# Designing a minibinder against a Sulfurimonas beta-lactamase

The site on this Sulfurimonas beta-lactamase mixes aliphatic and aromatic side chains with charged ones. A binder has to shield the greasy parts from water without stranding the polar groups beside them. All structures and binding effects described here were computed, not measured.

Target sequence: MKKLLVFFLFINSLFAYENDDAHKYGIVYYVTKDYEKSKLAFEQSISNCPKCNTDSYFYLALHYTYNRGTEKNLQKAFELYLKGSELGSAAAQYGLAEQYRWGTGTAQDTQKAVYWFKKAIEQKTDDASVESMLNLGVVYYNGEGNVAVDKKLAYKYLIKCVDSDLSVPGAQETCQKNLDIICNESPWACK

Starting binder: MKELKKELEELKKAIKFYEKRLKELKEEIKKGYSFIDERAYRSLKKLFESLFKEYKEIEKKLK

This is the structural model for those sequences.
Amino acid sequence: MKKLLVFFLFINSLFAYENDDAHKYGIVYYVTKDYEKSKLAFEQSISNCPKCNTDSYFYLALHYTYNRGTEKNLQKAFELYLKGSELGSAAAQYGLAEQYRWGTGTAQDTQKAVYWFKKAIEQKTDDASVESMLNLGVVYYNGEGNVAVDKKLAYKYLIKCVDSDLSVPGAQETCQKNLDIICNESPWACK
Amino acid sequence: MKELKKELEELKKAIKFYEKRLKELKEEIKKGYSFIDERAYRSLKKLFESLFKEYKEIEKKLK
Repeated sequence: MKKLLVFFLFINSLFAYENDDAHKYGIVYYVTKDYEKSKLAFEQSISNCPKCNTDSYFYLALHYTYNRGTEKNLQKAFELYLKGSELGSAAAQYGLAEQYRWGTGTAQDTQKAVYWFKKAIEQKTDDASVESMLNLGVVYYNGEGNVAVDKKLAYKYLIKCVDSDLSVPGAQETCQKNLDIICNESPWACK
Repeated sequence: MKELKKELEELKKAIKFYEKRLKELKEEIKKGYSFIDERAYRSLKKLFESLFKEYKEIEKKLK
């Protein structure tokens, strides 16, 4: 079947995206900076099947977080991250955790950020899981918000990040830098 | 045959366009790590590889 070529030929047409193809169009429009069409495509993906491409909630939330094809609306972004998170999107769980961590679109609650970072980490096969290992490690290293310093837990999540089978070079480099700091400063935590 | 040659020409245009965008995005990532940009790059790279594979299949059929 020639669905991939048809997908390309319809990049400039909202009527060409239906069912599982709308999510792919959303990504293409996003990376080509056609944010208005990207936003509409992710909305269509959710409308066609609310539970099929749960990462559509993550990408749609990015539009509201960074005013891409719409006005910035952190509360709307929070609602989208929450919905995608409940549906099992690791990317949405990561985004929701970051919102709780920084108090963007919701009241700051670092314990809830830890919860959602852990949910994202459980997905294992998504690059958001590796990014969540990094950020959760940093949360424990610093003792952010209502989360106490725990250098052993920081080490645990940072080493999981470095050792991940998924290639996420920026995150894994940052994880290694933080491990080097912790292990030089507190060698007992790396034992 | 005429349809395949037209299809191949359209694929050439798409491949060139996305190859340029991949280069631009890779350079943006070098300036500073962003999970969102790196995820976008990986998604676009998968699409490009799929389009390039389809192009090679059609090119074979025209020989």

The 63-residue starting binder had no reliably predicted position on the target. Each mutant was built on, and compared with, the best design so far, called the parent.

## 1. S43D

S43D, in the binder's second helix, strengthened the modelled interaction and was kept. The binder now had a defined pose, with D43 lying against target I27 and Y59 and hydrogen-bonding to the latter. A carboxylate reaches farther than a serine hydroxyl and accepts hydrogen bonds well, which may have helped fix the helix in place.

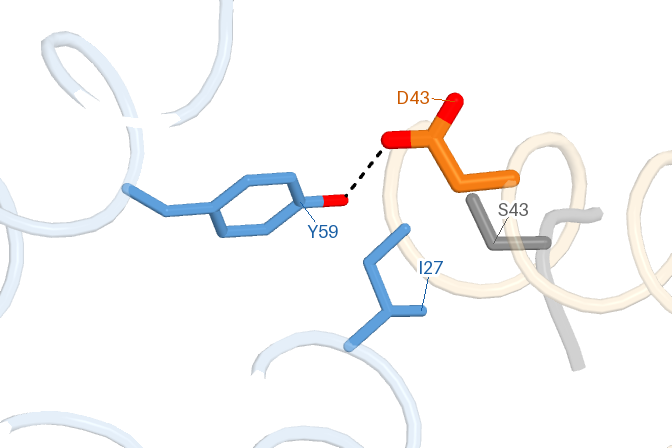
S43D beside target I27 and Y59, with the old side chain gray, the new one orange and target residues blue. Only one of the repeated predictions is pictured each time, with dashes for its possible hydrogen bonds; some don't hold up in repeat predictions, and the text doesn't count them.

## 2. K20R, E28D, L44V and L47Q

Predicted affinity fell with K20R, E28D, L44V and L47Q together, and the parent stayed. The mutant had no dependable pose. In the parent's first helix, K20 sat near the like-charged target K3 and E28 grazed target K33. In the second, L44 met target V31 and L47 met target K24. Shrinking one leucine and making the other polar plausibly cost nonpolar contact, though no swap was isolated.

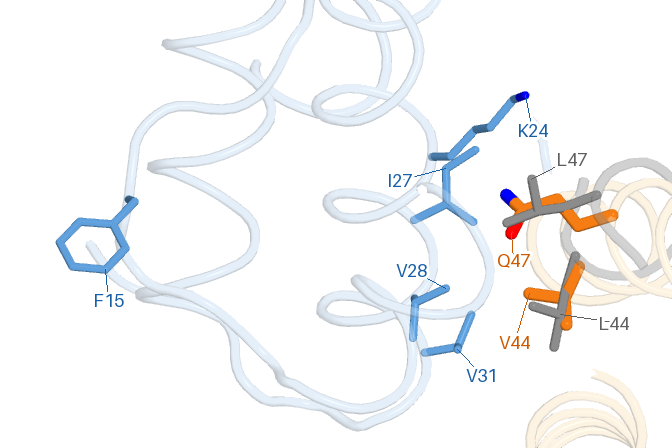
L47Q and L44V with target F15, K24, I27, V28 and V31.

## 3. L47I

With L47I, the modelled interaction got stronger, giving a new parent. Leucine had touched target K24, whereas isoleucine, in a shifted pose, reached target I27 as well. Its branching may better fit the surface formed by I27 and the lysine's hydrocarbon stem.

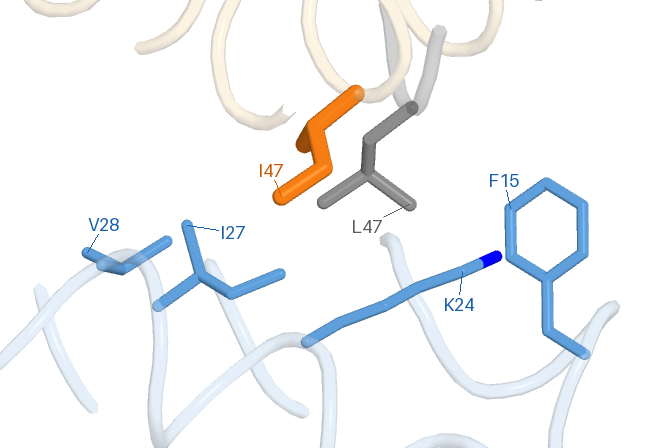
L47I with target F15, K24, I27 and V28.

## 4. R21H

R21H, in the first helix, raised predicted affinity and was carried forward. Arginine had hydrogen-bonded to the backbone of target V31. Histidine instead rested on target T32, and binder F17 gained contact with target V28. The compact ring probably let the helices sit together more snugly.

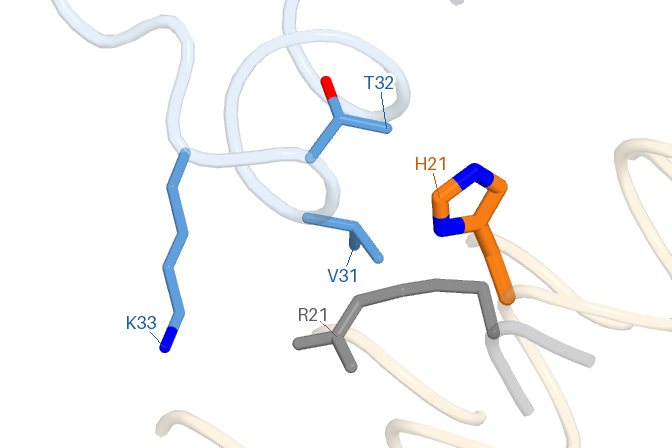
R21H near target V31, T32 and K33.

## 5. R39I

R39I made the modelled interaction much weaker and was dropped. In the second helix, R39 had formed salt bridges with target D55, D126 and D127. Isoleucine has neither the charge nor the reach to pair with these aspartates, which likely explains why the mutant could not be placed reliably.

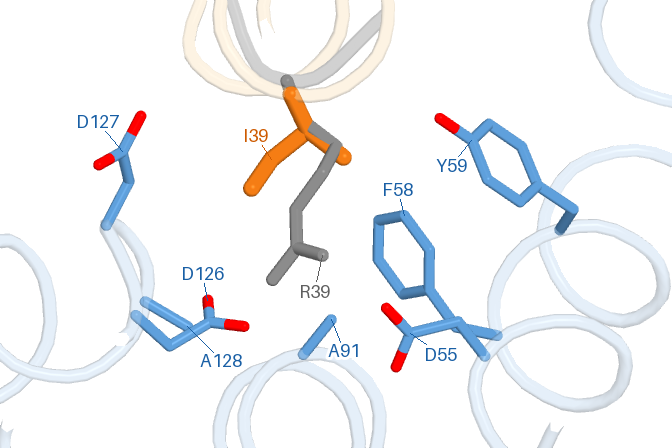
R39I among target D55, F58, Y59, A91, D126, D127 and A128.

## 6. E38L

Predicted affinity fell sharply with E38L, so the parent was retained. This second-helix glutamate had only brushed target D127, and leucine only brushed target V168. Such marginal contacts do not explain so large a loss.

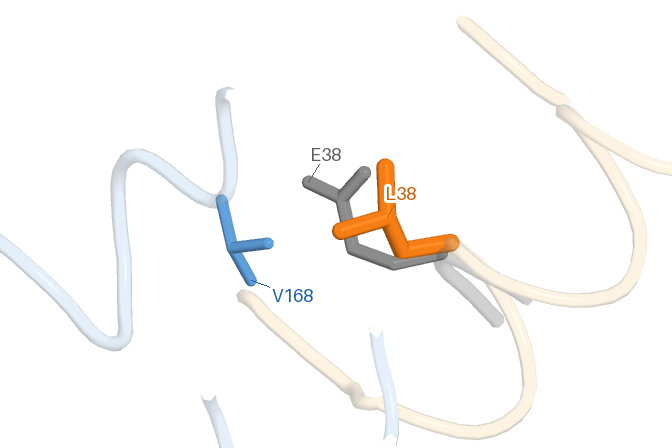
E38L next to target V168.

## 7. F35Y

F35Y, early in the second helix, weakened the modelled interaction and was not kept. Phenylalanine had nestled among target F58, Y94, D127, A128 and E131. Tyrosine hydrogen-bonded to D127 but lost F58 as the pose shifted. Binder R39 picked up target F58 and A91, while binder R42 lost its hydrogen bond to the backbone of target S167. The pocket seems unable to take the extra hydroxyl without rearrangement.

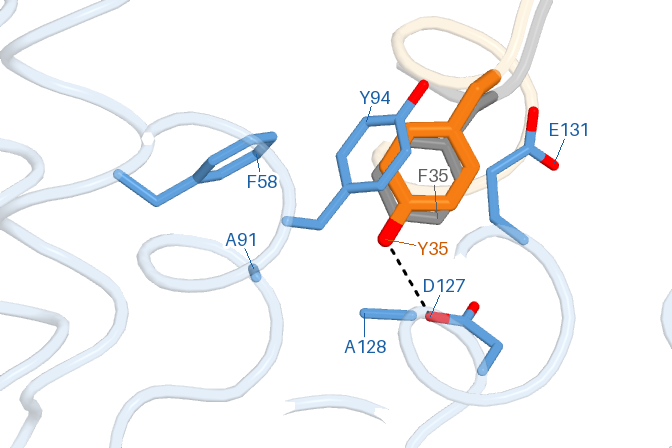
F35Y with target F58, A91, Y94, D127, A128 and E131.

## 8. A40L

A40L raised predicted affinity and became the parent. Alanine, in the second helix, had scarcely reached target I27, V31 and Y59, whereas leucine pressed against target Y30, V31 and Y59. Binder H21 also gained target V31, although binder I36 lost its packing with Y30 and binder D43 with Y59. Filling a hydrophobic gap apparently outweighed those losses.

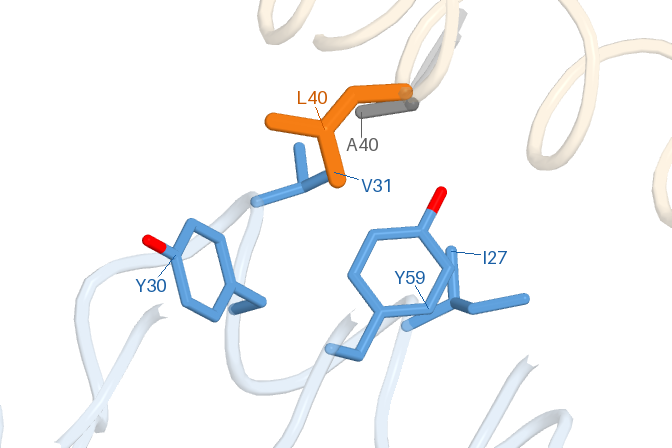
A40L with target I27, Y30, V31 and Y59.

## 9. K63Q

K63Q left predicted affinity essentially unchanged and was not adopted. Neither residue at the binder's C-terminus made lasting contact with the target, so the charge there probably mattered little.

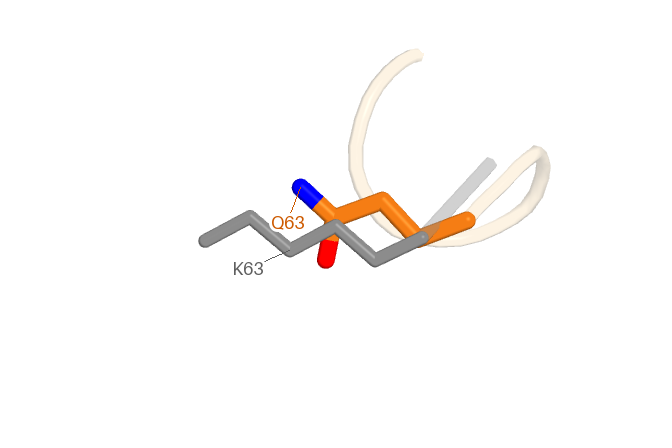
K63Q, with no target residue close enough to draw.

## 10. D43V

The modelled interaction became far weaker with D43V, which was discarded. Valine still touched target I27 but could not hydrogen-bond to target Y59. Binder F35, L40 and I47 also lost target F58, Y59 and K24, respectively. New hydrogen bonds, from binder R39 to Y59 and binder E38 to the backbone of target G170, did not compensate. Aspartate's bond to Y59 may therefore help align the whole helix.

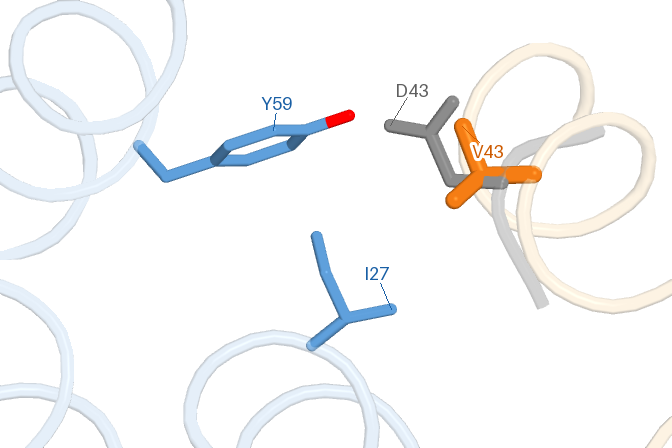
D43V beside target I27 and Y59.

## 11. E7P, L11I, Y33F and R42L

Combining E7P, L11I, Y33F and R42L lowered predicted affinity, and the parent stood. The pose shifted. Y33, in the binder's connecting loop, had hydrogen-bonded to target E131 and leaned on target G170 and A171, while phenylalanine held no steady contact. L42 still touched target D127 but lacked arginine's salt bridge, and I11 lost leucine's contact with target V6. Position 7 was off the interface, though proline can disrupt a helix. Any of these could have contributed.

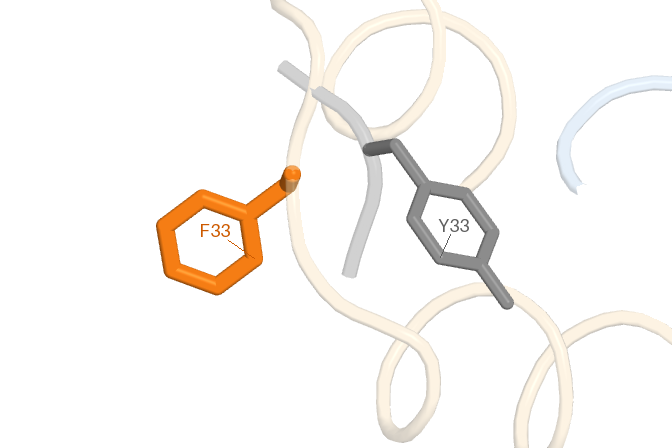
Y33F, with the old binder laid onto the new pose and no target residue close enough to draw.

## 12. F17Q

F17Q weakened the modelled interaction and was set aside. The first-helix phenylalanine had covered target V28 and T32, but glutamine made no persistent contact. A polar amide is probably a poor match for this methyl-rich surface.

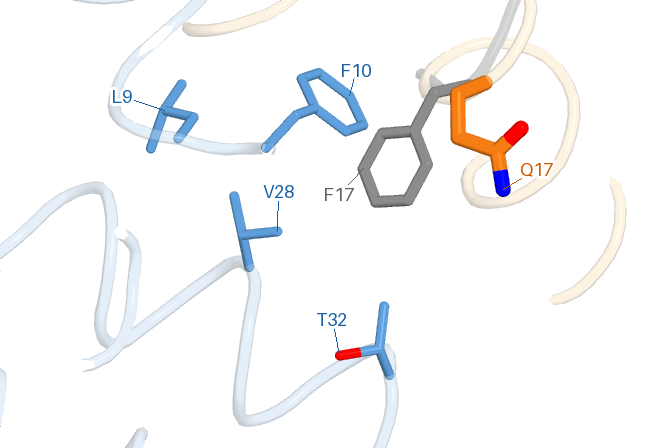
F17Q with target L9, F10, V28 and T32.

## 13. R39K

Predicted affinity held about level with R39K, so the parent remained. Arginine had bridged to target D55 and D127, while lysine paired with D55 and D126. It kept target F58 and A91 and added Y59, although binder D43 now sat near the like-charged D55. Set against the isoleucine result, this suggests that either long, positive side chain can serve.

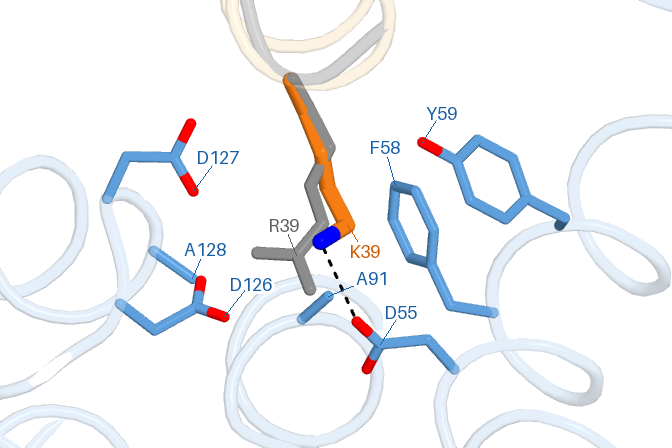
R39K among target D55, F58, Y59, A91, D126, D127 and A128.

## 14. K13R

K13R made no appreciable difference to the modelled interaction and was not retained. The swap preserved the charge at a first-helix position where neither side chain steadily engaged the target.

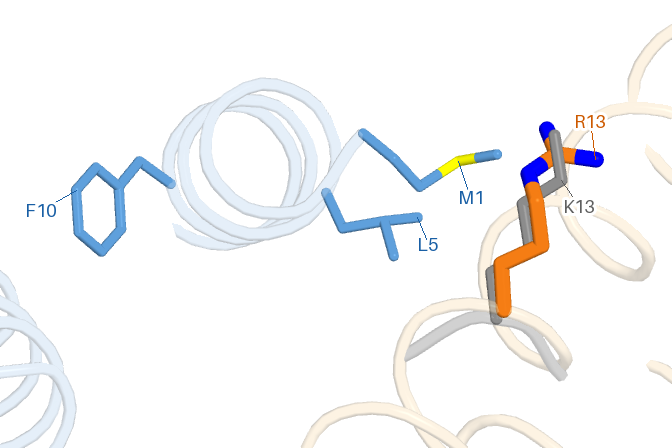
K13R with target M1, L5 and F10.

## 15. F17L, R39K, F48Y and L51T

Predicted affinity rose with F17L, R39K, F48Y and L51T, and all four were carried forward. L17 kept target T32 but gave up V28. K39 bridged to target D55, lay along F58, Y59 and A91, and hydrogen-bonded to D127 through backbone in place of arginine's salt bridge. Binder D43 again approached D55. Positions 48 and 51, in the second helix, made no steady target contact before or after. R39K alone had been neutral, and the contacts do not reveal what produced the gain.

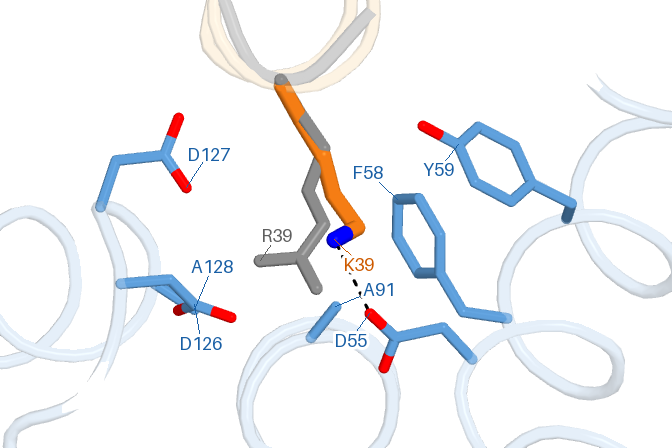
R39K with target D55, F58, Y59, A91, D126, D127 and A128.

## 16. E38L

On this parent, E38L left the modelled interaction about as strong as before and was not kept. Glutamate had skimmed target D127 and V168, and leucine settled against D127. The same swap had been very costly in mutant 6, so its effect appears to depend on the rest of the binder.

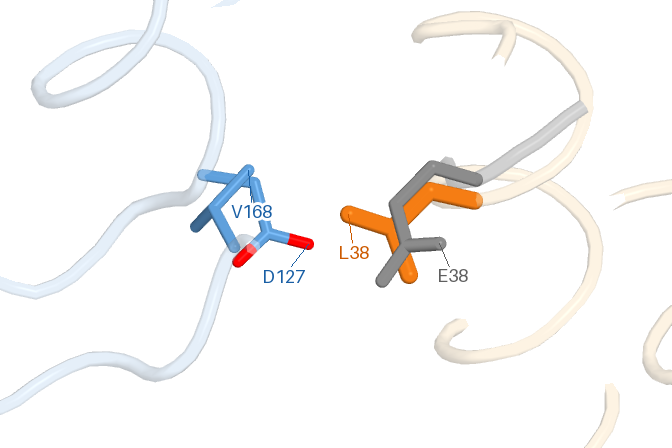
E38L near target D127 and V168.

## 17. E24K

E24K barely moved predicted affinity, and the parent stayed. This first-helix position had no stable target contact with either residue, which probably explains why reversing its charge was tolerated.

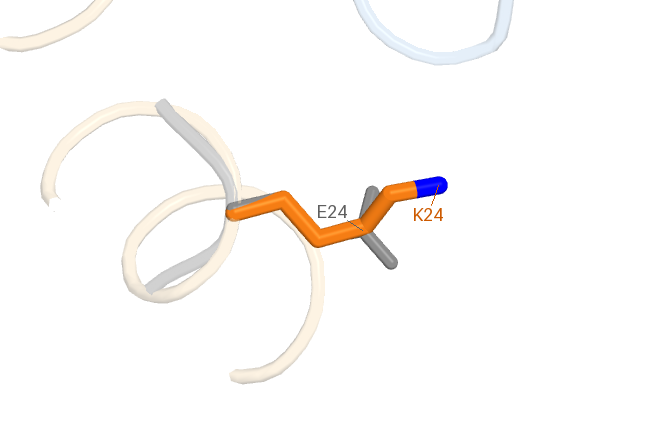
E24K, with no target residue close enough to draw.

## 18. R42S

The modelled interaction was much the same with R42S, which was not adopted. Arginine had rested on target D127 and hydrogen-bonded to the backbone of target S167. Serine hydrogen-bonded to D127 instead, and binder K39 gained a salt bridge with target D126. The new polar contacts may have offset the lost ones.

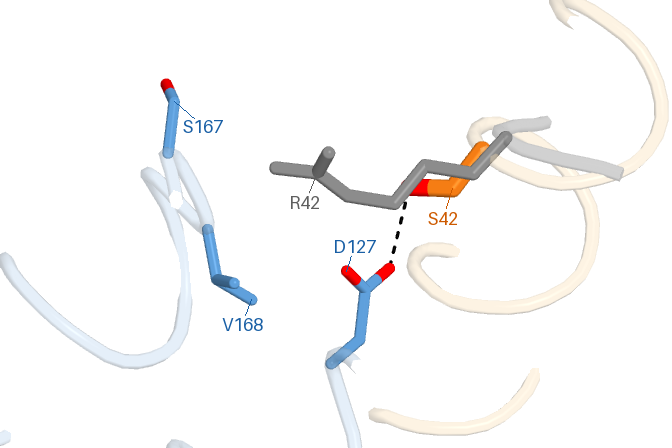
R42S with target D127, S167 and V168.

## The final design

Mutant 15 was the best overall, with a confidently modelled interface and far higher predicted affinity than the start. It carried F17L, R21H, R39K, A40L, S43D, L47I, F48Y and L51T.

Final binder: MKELKKELEELKKAIKLYEKHLKELKEEIKKGYSFIDEKLYRDLKKIYESTFKEYKEIEKKLK

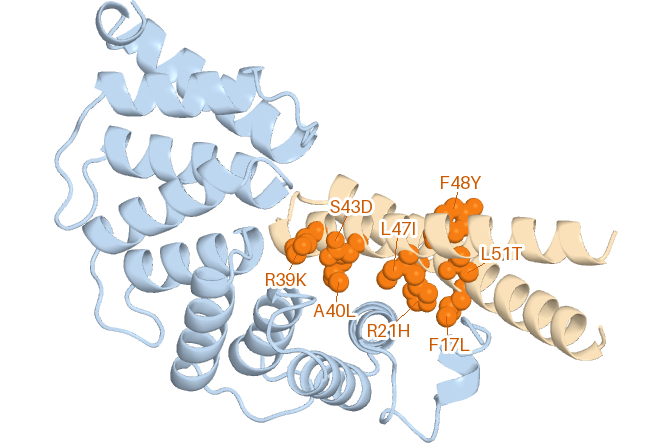
The whole final complex, with the target pale blue, the binder pale orange and side chains that differ from the start as orange spheres.

## What this target wants

The predictions favor an interface carried mainly by the binder's second helix. They call for phenylalanine at 35, in the pocket by target F58 and Y94, and arginine or lysine at 39, facing target D55 and the nearby aspartates. Aspartate at 43 supplies a hydrogen bond to target Y59. Leucine at 40 and isoleucine at 47 suit the surface running across target K24, I27, Y30, V31 and Y59.

On the first helix, the models favor histidine at 21 and a nonpolar residue at 17, both against target T32. Binder Y33 and L44 also contacted the target, but were changed only alongside other swaps.

The swaps to avoid, by these predictions, are aliphatic replacements for the charges at 39 and 43, tyrosine at 35 and glutamine at 17. Leucine at 38 was neutral at best. Positions 13, 24 and 63, and serine at 42, offered some freedom but no predicted gain.